Designing a nanobody against a SpoIIAA family protein

This site on a SpoIIAA family protein from Gammaproteobacteria mixes nonpolar helix side chains with aspartates and exposed loop backbone. The chemical problem is to cover the greasy surface while giving nearby polar groups partners to replace the water they lose. All structures and outcomes here are model predictions, untested by experiment.

Target sequence: MSEKTLQLPERFDFGYHSEFTEQYQARLADESVTEITLDFSRVGYLDSSALGMMVMFQKKAKSKNVPVKIKGAKDSAKDILQIANFDRLFNIV

Starting nanobody: EVQLVESGGGLVQPGGSLTLSCAASGSIALSLITAWYRQAPGKKRELVAGIFSDGSINYMDSVKGRFTISRDNAKNSVYLQMNSLRAEDTAVYYCAALYSVGGRLTVYWGQGTLVTVSS

Structure prediction before any mutation:
Amino acid sequence: MSEKTLQLPERFDFGYHSEFTEQYQARLADESVTEITLDFSRVGYLDSSALGMMVMFQKKAKSKNVPVKIKGAKDSAKDILQIANFDRLFNIV
Amino acid sequence: EVQLVESGGGLVQPGGSLTLSCAASGSIALSLITAWYRQAPGKKRELVAGIFSDGSINYMDSVKGRFTISRDNAKNSVYLQMNSLRAEDTAVYYCAALYSVGGRLTVYWGQGTLVTVSS
């Protein structure tokens, strides 16, 4: 189950780009993975590049028919995801 | 820090119209997204309409053709023209704006204005 969950850091910005890309590409390459969950429980900081990285991830996941969830988003991070209309792209729980 | 103040709510009969206003204490032209949300009793807050920095506009399906969002950068204000109001439009309406300050994304919320649609 932890292999299907990608834990995001407290500061999710462009500095996390390489790690985020490596982590989600590894999960999408694993044929046993049928759903990926982004865990936002630690996230307290987002920038605009993080939103772009998430859109790219969702596009790649959609091309492989892998649904994506967001869990644990709170406070400002949750508001940012909602105002950016991310509930159309991700199942936000 | 940006403060948002909504106004224009009130009681209106079905089929009626209202114009909501959202005055910003900071430059609204610098926002990445400015949006109206609403929350009816016992329901989740939902996005009603939004204006992006590039001028593109998004509406929820149930309000398309009835509501119009607009922005006046000179007055630092965002408006929601609501026509053909229905009972299901009854809610507290909130203005929200997304800014990037030093790379950090921040959403500011207003206190809300009540719209009641009742015969």

Numbering runs sequentially along each chain, without an antibody scheme. At the start, binder Ile33, Ala35, Tyr37, Leu98 and Val107 surround target Ile83. In CDR3, binder Leu105 lies against target Leu46, Asp47, Ser48, Leu51 and Ile80, with a main-chain hydrogen bond to the first of these. Target Asp79 forms a salt bridge with binder Arg45 and a hydrogen bond with binder Trp109.

All changes are in the binder, and each mutant is compared with the parent sequence, the best design so far.

1. With methionine in place of Ile33 in CDR1 and tyrosine in place of Leu98 in CDR3, the mutant underperforms in silico. Both original side chains touch target Ile83, and the mutant cannot be placed reliably. Longer or bulkier residues may fit this cluster poorly, but neither change can be blamed alone. The parent sequence stays.

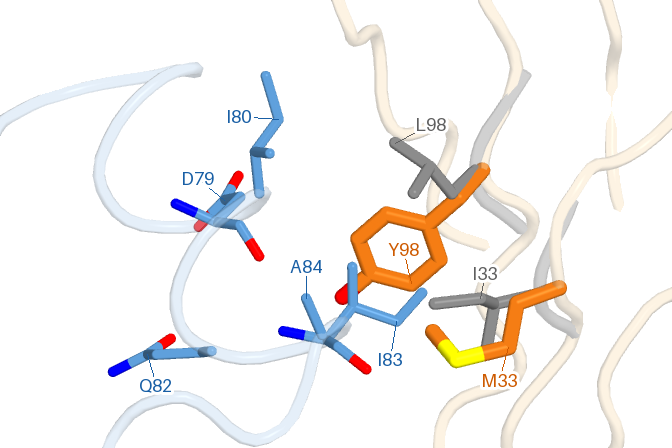
Methionine in place of Ile33 and tyrosine in place of Leu98, overlaid on the parent's pose near target Ile80, Ile83 and Ala84, with old side chains gray, new ones orange and target residues blue. Dashes in these pictures mark polar contacts in a single prediction; a bond that most other predictions lack is treated as absent in the text.

2. Tryptophan in place of Phe52 in CDR2 is predicted to be neutral. Phenylalanine has no consistent target contact, while the larger indole reaches target Ala84. That contact brings no clear advantage here, and the change is not kept.

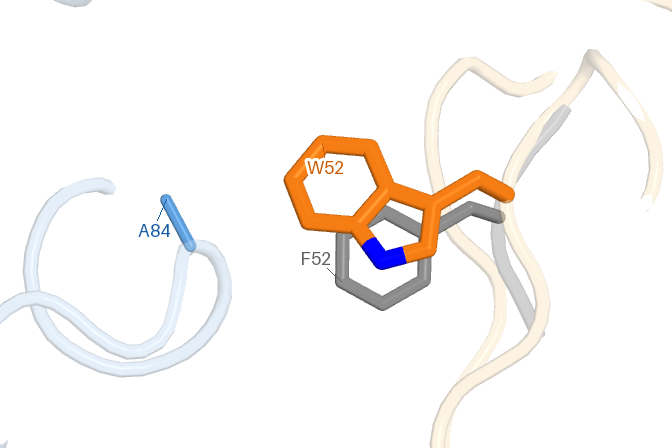
Tryptophan in place of Phe52, with target Ala84.

3. Serine in place of Asp54 in CDR2 raises predicted affinity, and the mutant becomes the parent sequence. Neither residue contacts the target consistently, although binder Arg104 gains a hydrogen bond to the backbone of target Gly44. Removing a negative charge may suit an acidic site, but local contacts do not explain the gain.

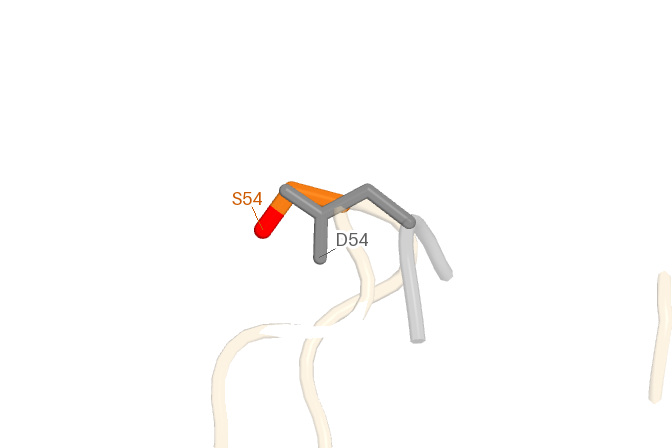
Serine in place of Asp54, with no target residue close enough to draw.

4. Tryptophan in place of Phe52, now alongside Ser54, is predicted to be beneficial and is carried forward. Phenylalanine only grazes target Ala84 and Asn85, whereas tryptophan rests against that alanine, plausibly burying more surface. Comparison with mutant 2 suggests that a change's value can depend on its neighbours.

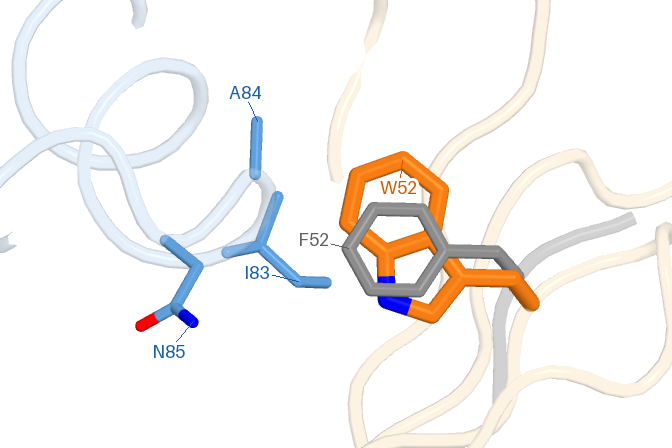
Tryptophan in place of Phe52, with target Ile83, Ala84 and Asn85.

5. Valine in place of Ala35 in CDR1 is predicted to destabilize the complex strongly and is dropped. Both residues touch target Ile83, and binder Leu98 gains contact with target Ile80. However, binder Ile33 and Tyr37 lose their packing against target Ala84 and Gln82, and binder Arg104 loses a hydrogen bond. The extra methyl groups probably push the partners out of register.

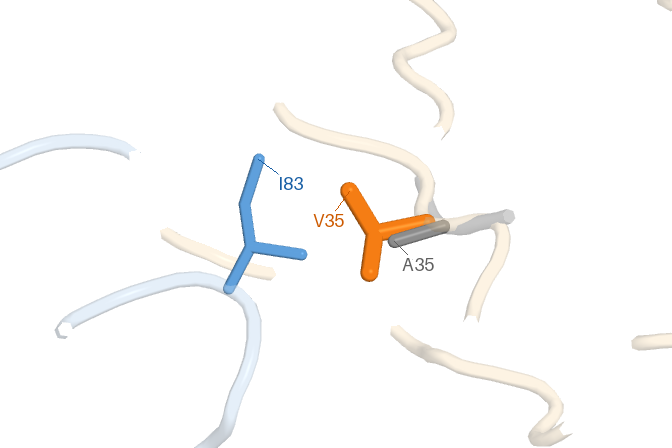
Valine in place of Ala35, with target Ile83.

6. With threonine in place of Arg104 in CDR3, predicted affinity is much lower, so arginine stays. Arginine lies along target Tyr45, hydrogen bonds to it through the main chain, and also bonds to target Gly44. Threonine makes a hydrogen bond to that tyrosine without the packing. Binder Gly103 gains a backbone bond to target Ser48 while binder Leu105 loses its own to target Leu46, suggesting that the loop has slipped.

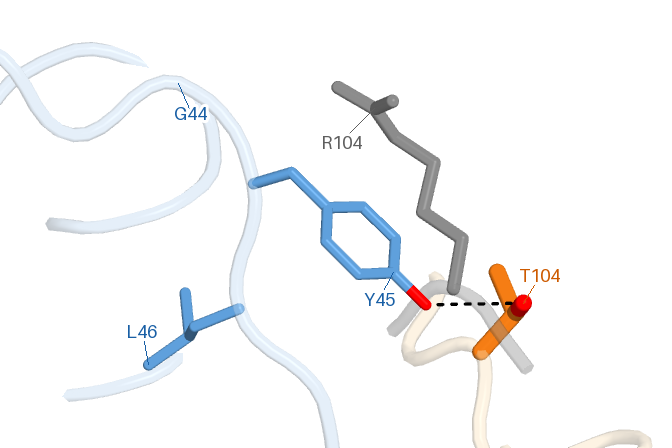
Threonine in place of Arg104, with target Gly44, Tyr45 and Leu46.

7. Aspartate in place of Gly102 in CDR3 is predicted to be deleterious and is set aside. Either residue only brushes target Tyr45, so contacts offer no explanation. The cost may come from reduced backbone freedom or from added negative charge near an acidic surface.

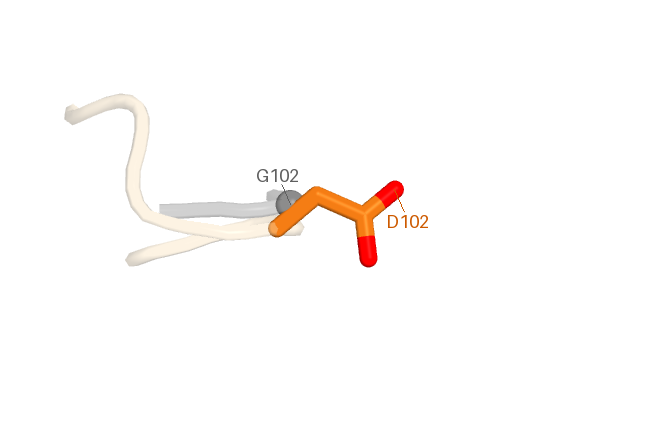
Aspartate in place of Gly102, with no target residue near enough to show.

8. The mutant with phenylalanine in place of Ile33 is predicted to bind far worse and is discarded. Isoleucine sits against target Ile83 and Ala84, whereas the mutant has no dependable binding geometry. Both residues are hydrophobic, so the likely problem is the ring's size and shape.

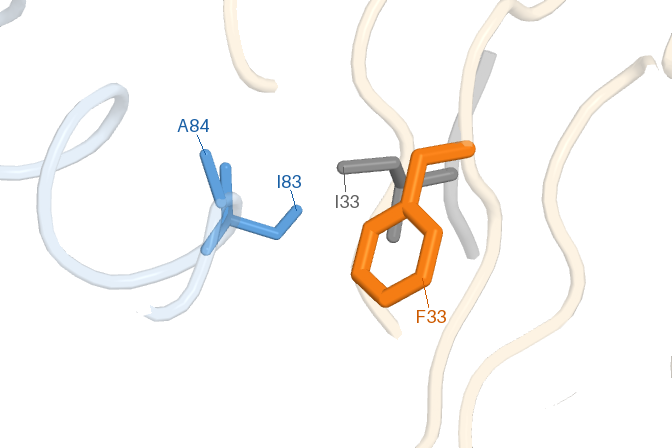
Phenylalanine in place of Ile33, with target Ile83 and Ala84.

9. Aspartate in place of Asn58 in CDR2 underperforms by a wide margin in silico and is not kept. Asparagine skims target Asn85. Aspartate does the same and approaches target Arg88 without forming a salt bridge, while packing against target Ala84 and Gln82 is lost by binder Ile33 and Tyr37. An unpaired charge at the rim may unsettle the neighbouring cluster.

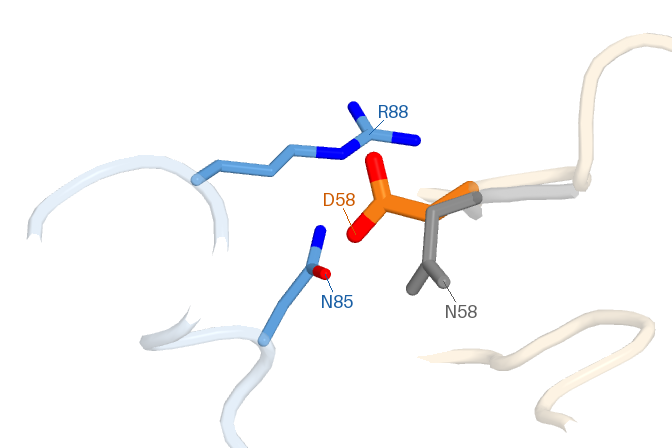
Aspartate in place of Asn58, with target Asn85 and Arg88.

10. Arginine in place of Gly103 in CDR3 lowers predicted affinity, and glycine stays. Where glycine makes only glancing contact, arginine forms a salt bridge with target Asp47 and a backbone bond with target Ser48. Meanwhile binder Arg104 loses its hydrogen bonds to target Gly44 and Tyr45, and binder Ile33 leaves target Ala84. The new interactions apparently fail to repay those losses.

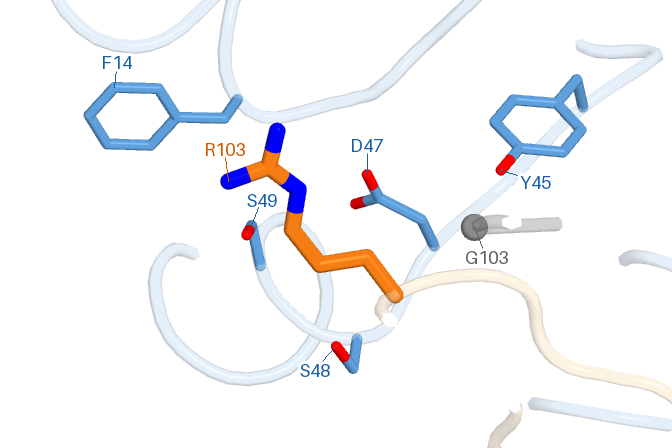
Arginine in place of Gly103, with target Tyr45, Asp47 and Ser48 among the residues drawn.

11. Aspartate in place of Trp52, together with isoleucine in place of Leu105, is predicted to be strongly deleterious. In the parent sequence, tryptophan covers target Ala84 and leucine nestles between the target's loop and helices. The mutant yields no trustworthy pose. Lost aromatic surface or altered branching could each be responsible, and neither change is retained.

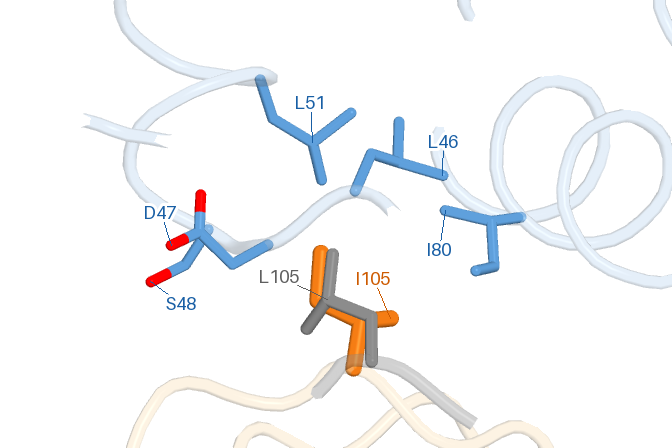
Isoleucine in place of Leu105, with target Leu46, Asp47, Ser48, Leu51 and Ile80.

12. With lysine in place of Arg104 and alanine in place of Val107, both in CDR3, predicted affinity is about unchanged. Lysine preserves the contacts with target Tyr45 but not Gly44, and alanine touches target Asp79 but no longer Ile80 or Ile83. Binder Ile33 and Ala35 also lose contacts, while binder Tyr37, Leu47 and Ala96 gain some, perhaps in compensation. The parent sequence stays.

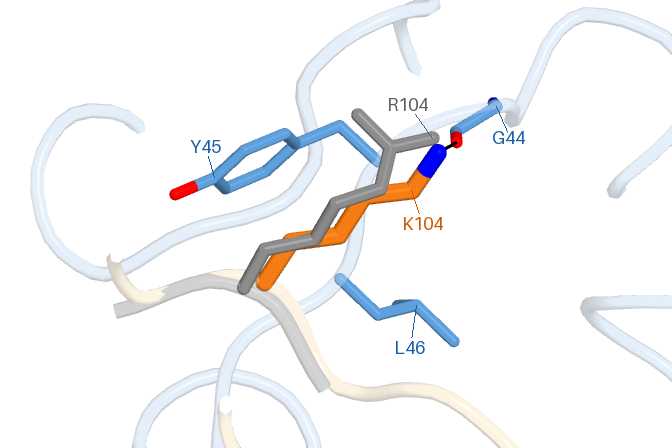
Lysine in place of Arg104, with target Gly44, Tyr45 and Leu46.

13. Tyrosine in place of Gly103 is predicted to destabilize the complex greatly and is dropped. The ring adds packing against target Asp47, and binder Tyr37 gains a hydrogen bond, but binder Leu105 loses its backbone bond to target Leu46. As with arginine, a large side chain here seems to disturb the way CDR3 meets the target loop.

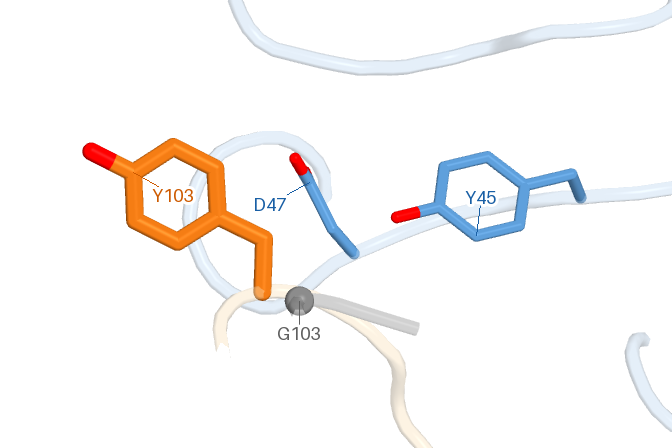
Tyrosine in place of Gly103, with target Tyr45 and Asp47.

14. The mutant with alanine in place of Thr34 in CDR1 outperforms the parent sequence in silico and replaces it. Neither residue has a lasting target contact, so the cause is unclear. The position lies between binder Ile33 and Ala35 and may influence how they meet target Ile83.

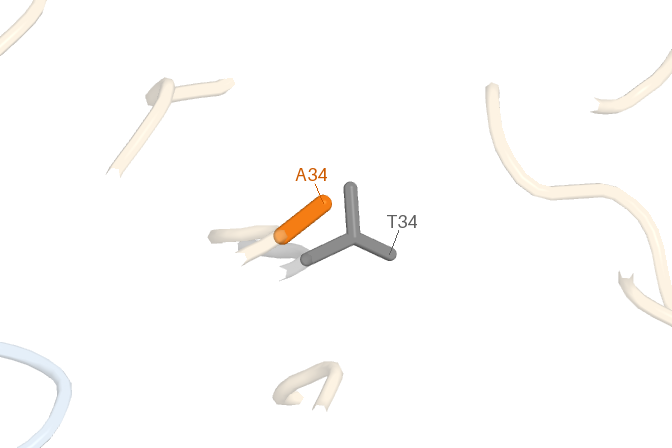
Alanine in place of Thr34, with no target residue within drawing range.

15. Valine in place of Arg104 gives far lower predicted affinity and is discarded. Arginine's hydrogen bonds and packing give way to faint contact with target Tyr45 and Leu46. Valine and threonine are both short and beta-branched, so this position probably needs a side chain that can extend along the target's tyrosine ring.

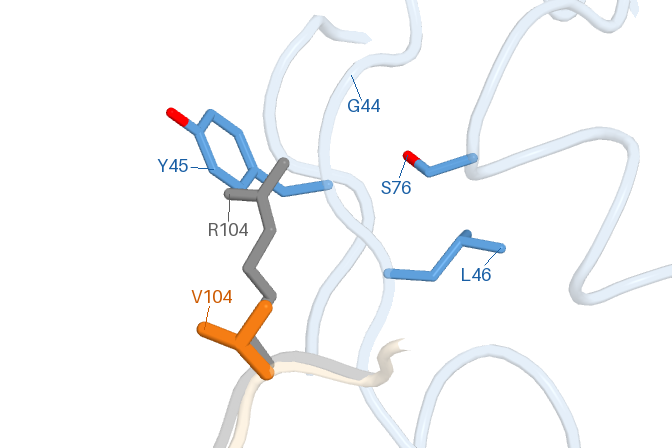
Valine in place of Arg104, with target Gly44, Tyr45, Leu46 and Ser76.

16. With threonine in place of Asn58, the nanobody is predicted to bind worse, and asparagine stays. In the current parent sequence, asparagine rests against target Asn85. Threonine holds no regular contact, perhaps because it branches early and falls short.

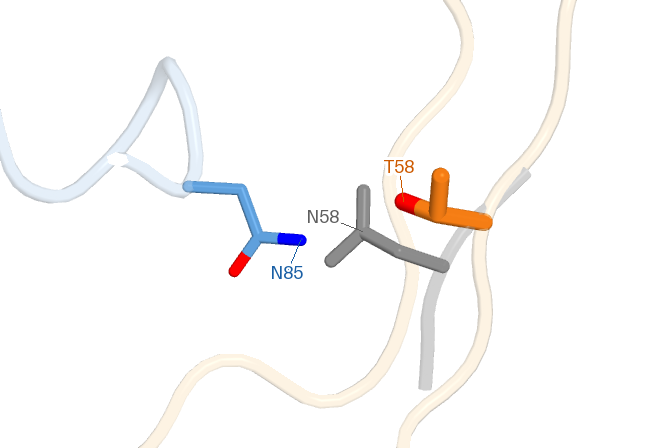
Threonine in place of Asn58, with target Asn85.

17. Valine in place of Leu98 underperforms in silico and is not kept. It still touches target Ile83, but binder Ala35 no longer does, and binder Val107 and Trp109 lose their packing and hydrogen bond, respectively, with target Asp79. A shorter side chain may let the target helix settle differently.

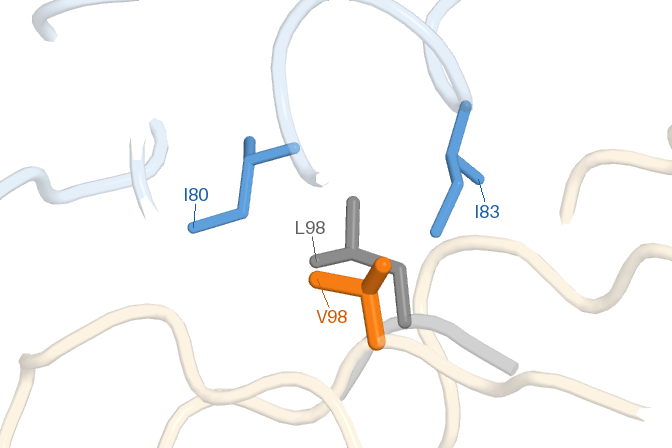
Valine in place of Leu98, with target Ile80 and Ile83.

18. Glutamine in place of Asn58 is predicted to be highly deleterious and is set aside. It keeps the packing against target Asn85 and adds a hydrogen bond, so the contacts do not account for the result. Taken with aspartate and threonine, this suggests that both the length and the neutral amide of asparagine matter.

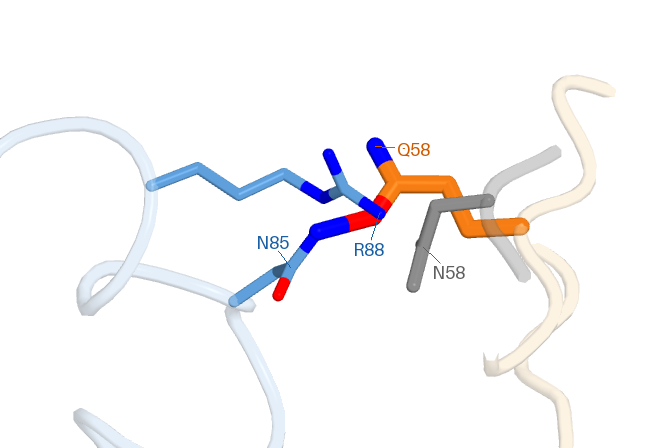
Glutamine in place of Asn58, with target Asn85 and Arg88.

19. With arginine in place of Ser53 in CDR2 and tyrosine in place of Arg104, the mutant is predicted to bind better, and both changes are kept. Position 53 has no consistent target contact before or after. Tyrosine gives up the hydrogen bonds to target Gly44 and Tyr45, but lies against target Asp13, Tyr45 and Leu46 and hydrogen bonds to the aspartate. A broad ring with a polar tip plausibly suits this patch, although the contributions of the two changes cannot be separated.

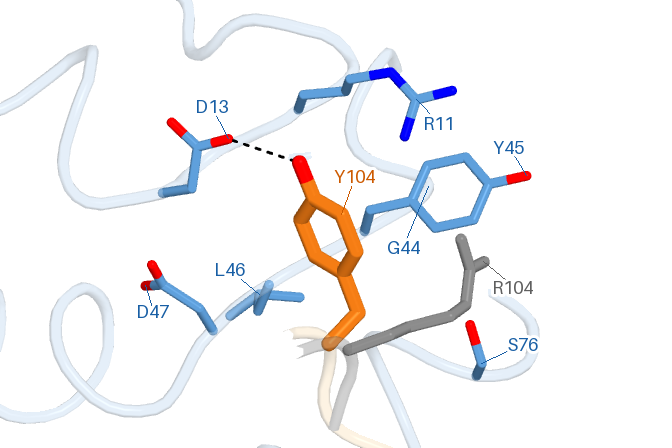
Tyrosine in place of Arg104, with target residues including Asp13, Gly44, Tyr45 and Leu46.

Mutant 19 is the best design overall. It carries Ala34, Trp52, Arg53, Ser54 and Tyr104, has a confidently modelled interface, and is predicted to bind far better than the starting nanobody.

Final sequence: EVQLVESGGGLVQPGGSLTLSCAASGSIALSLIAAWYRQAPGKKRELVAGIWRSGSINYMDSVKGRFTISRDNAKNSVYLQMNSLRAEDTAVYYCAALYSVGGYLTVYWGQGTLVTVSS

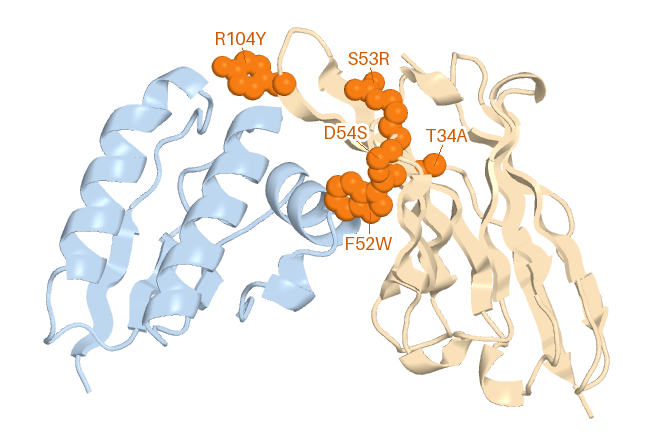
The whole final complex, with the target pale blue, the binder pale orange and side chains that differ from the start as orange spheres.

The predictions favor a closely fitted cluster around target Ile83, made from binder Ile33, a small Ala35, Tyr37, Leu98 and Val107. More bulk at binder position 33 or 35 and less reach at 98 are disfavored, while alanine at 107 is tolerated alongside Lys104. At the edges, binder Trp52 covers target Ala84, helping once Ser54 is present, and binder Trp109 hydrogen bonds to target Asp79. Asparagine is preferred at binder position 58 over every alternative tried.

Along the target loop, the predictions favor binder Leu105 with its backbone bond to target Leu46, preceded by a long or aromatic residue at 104 that can lie against target Tyr45. Away from direct contact, they favor alanine at binder position 34 and serine at 54. They weigh against short beta-branched residues at 104, aspartate at 54, 58 or 102, and large replacements for Gly103 that gain local contacts at the expense of existing backbone hydrogen bonds.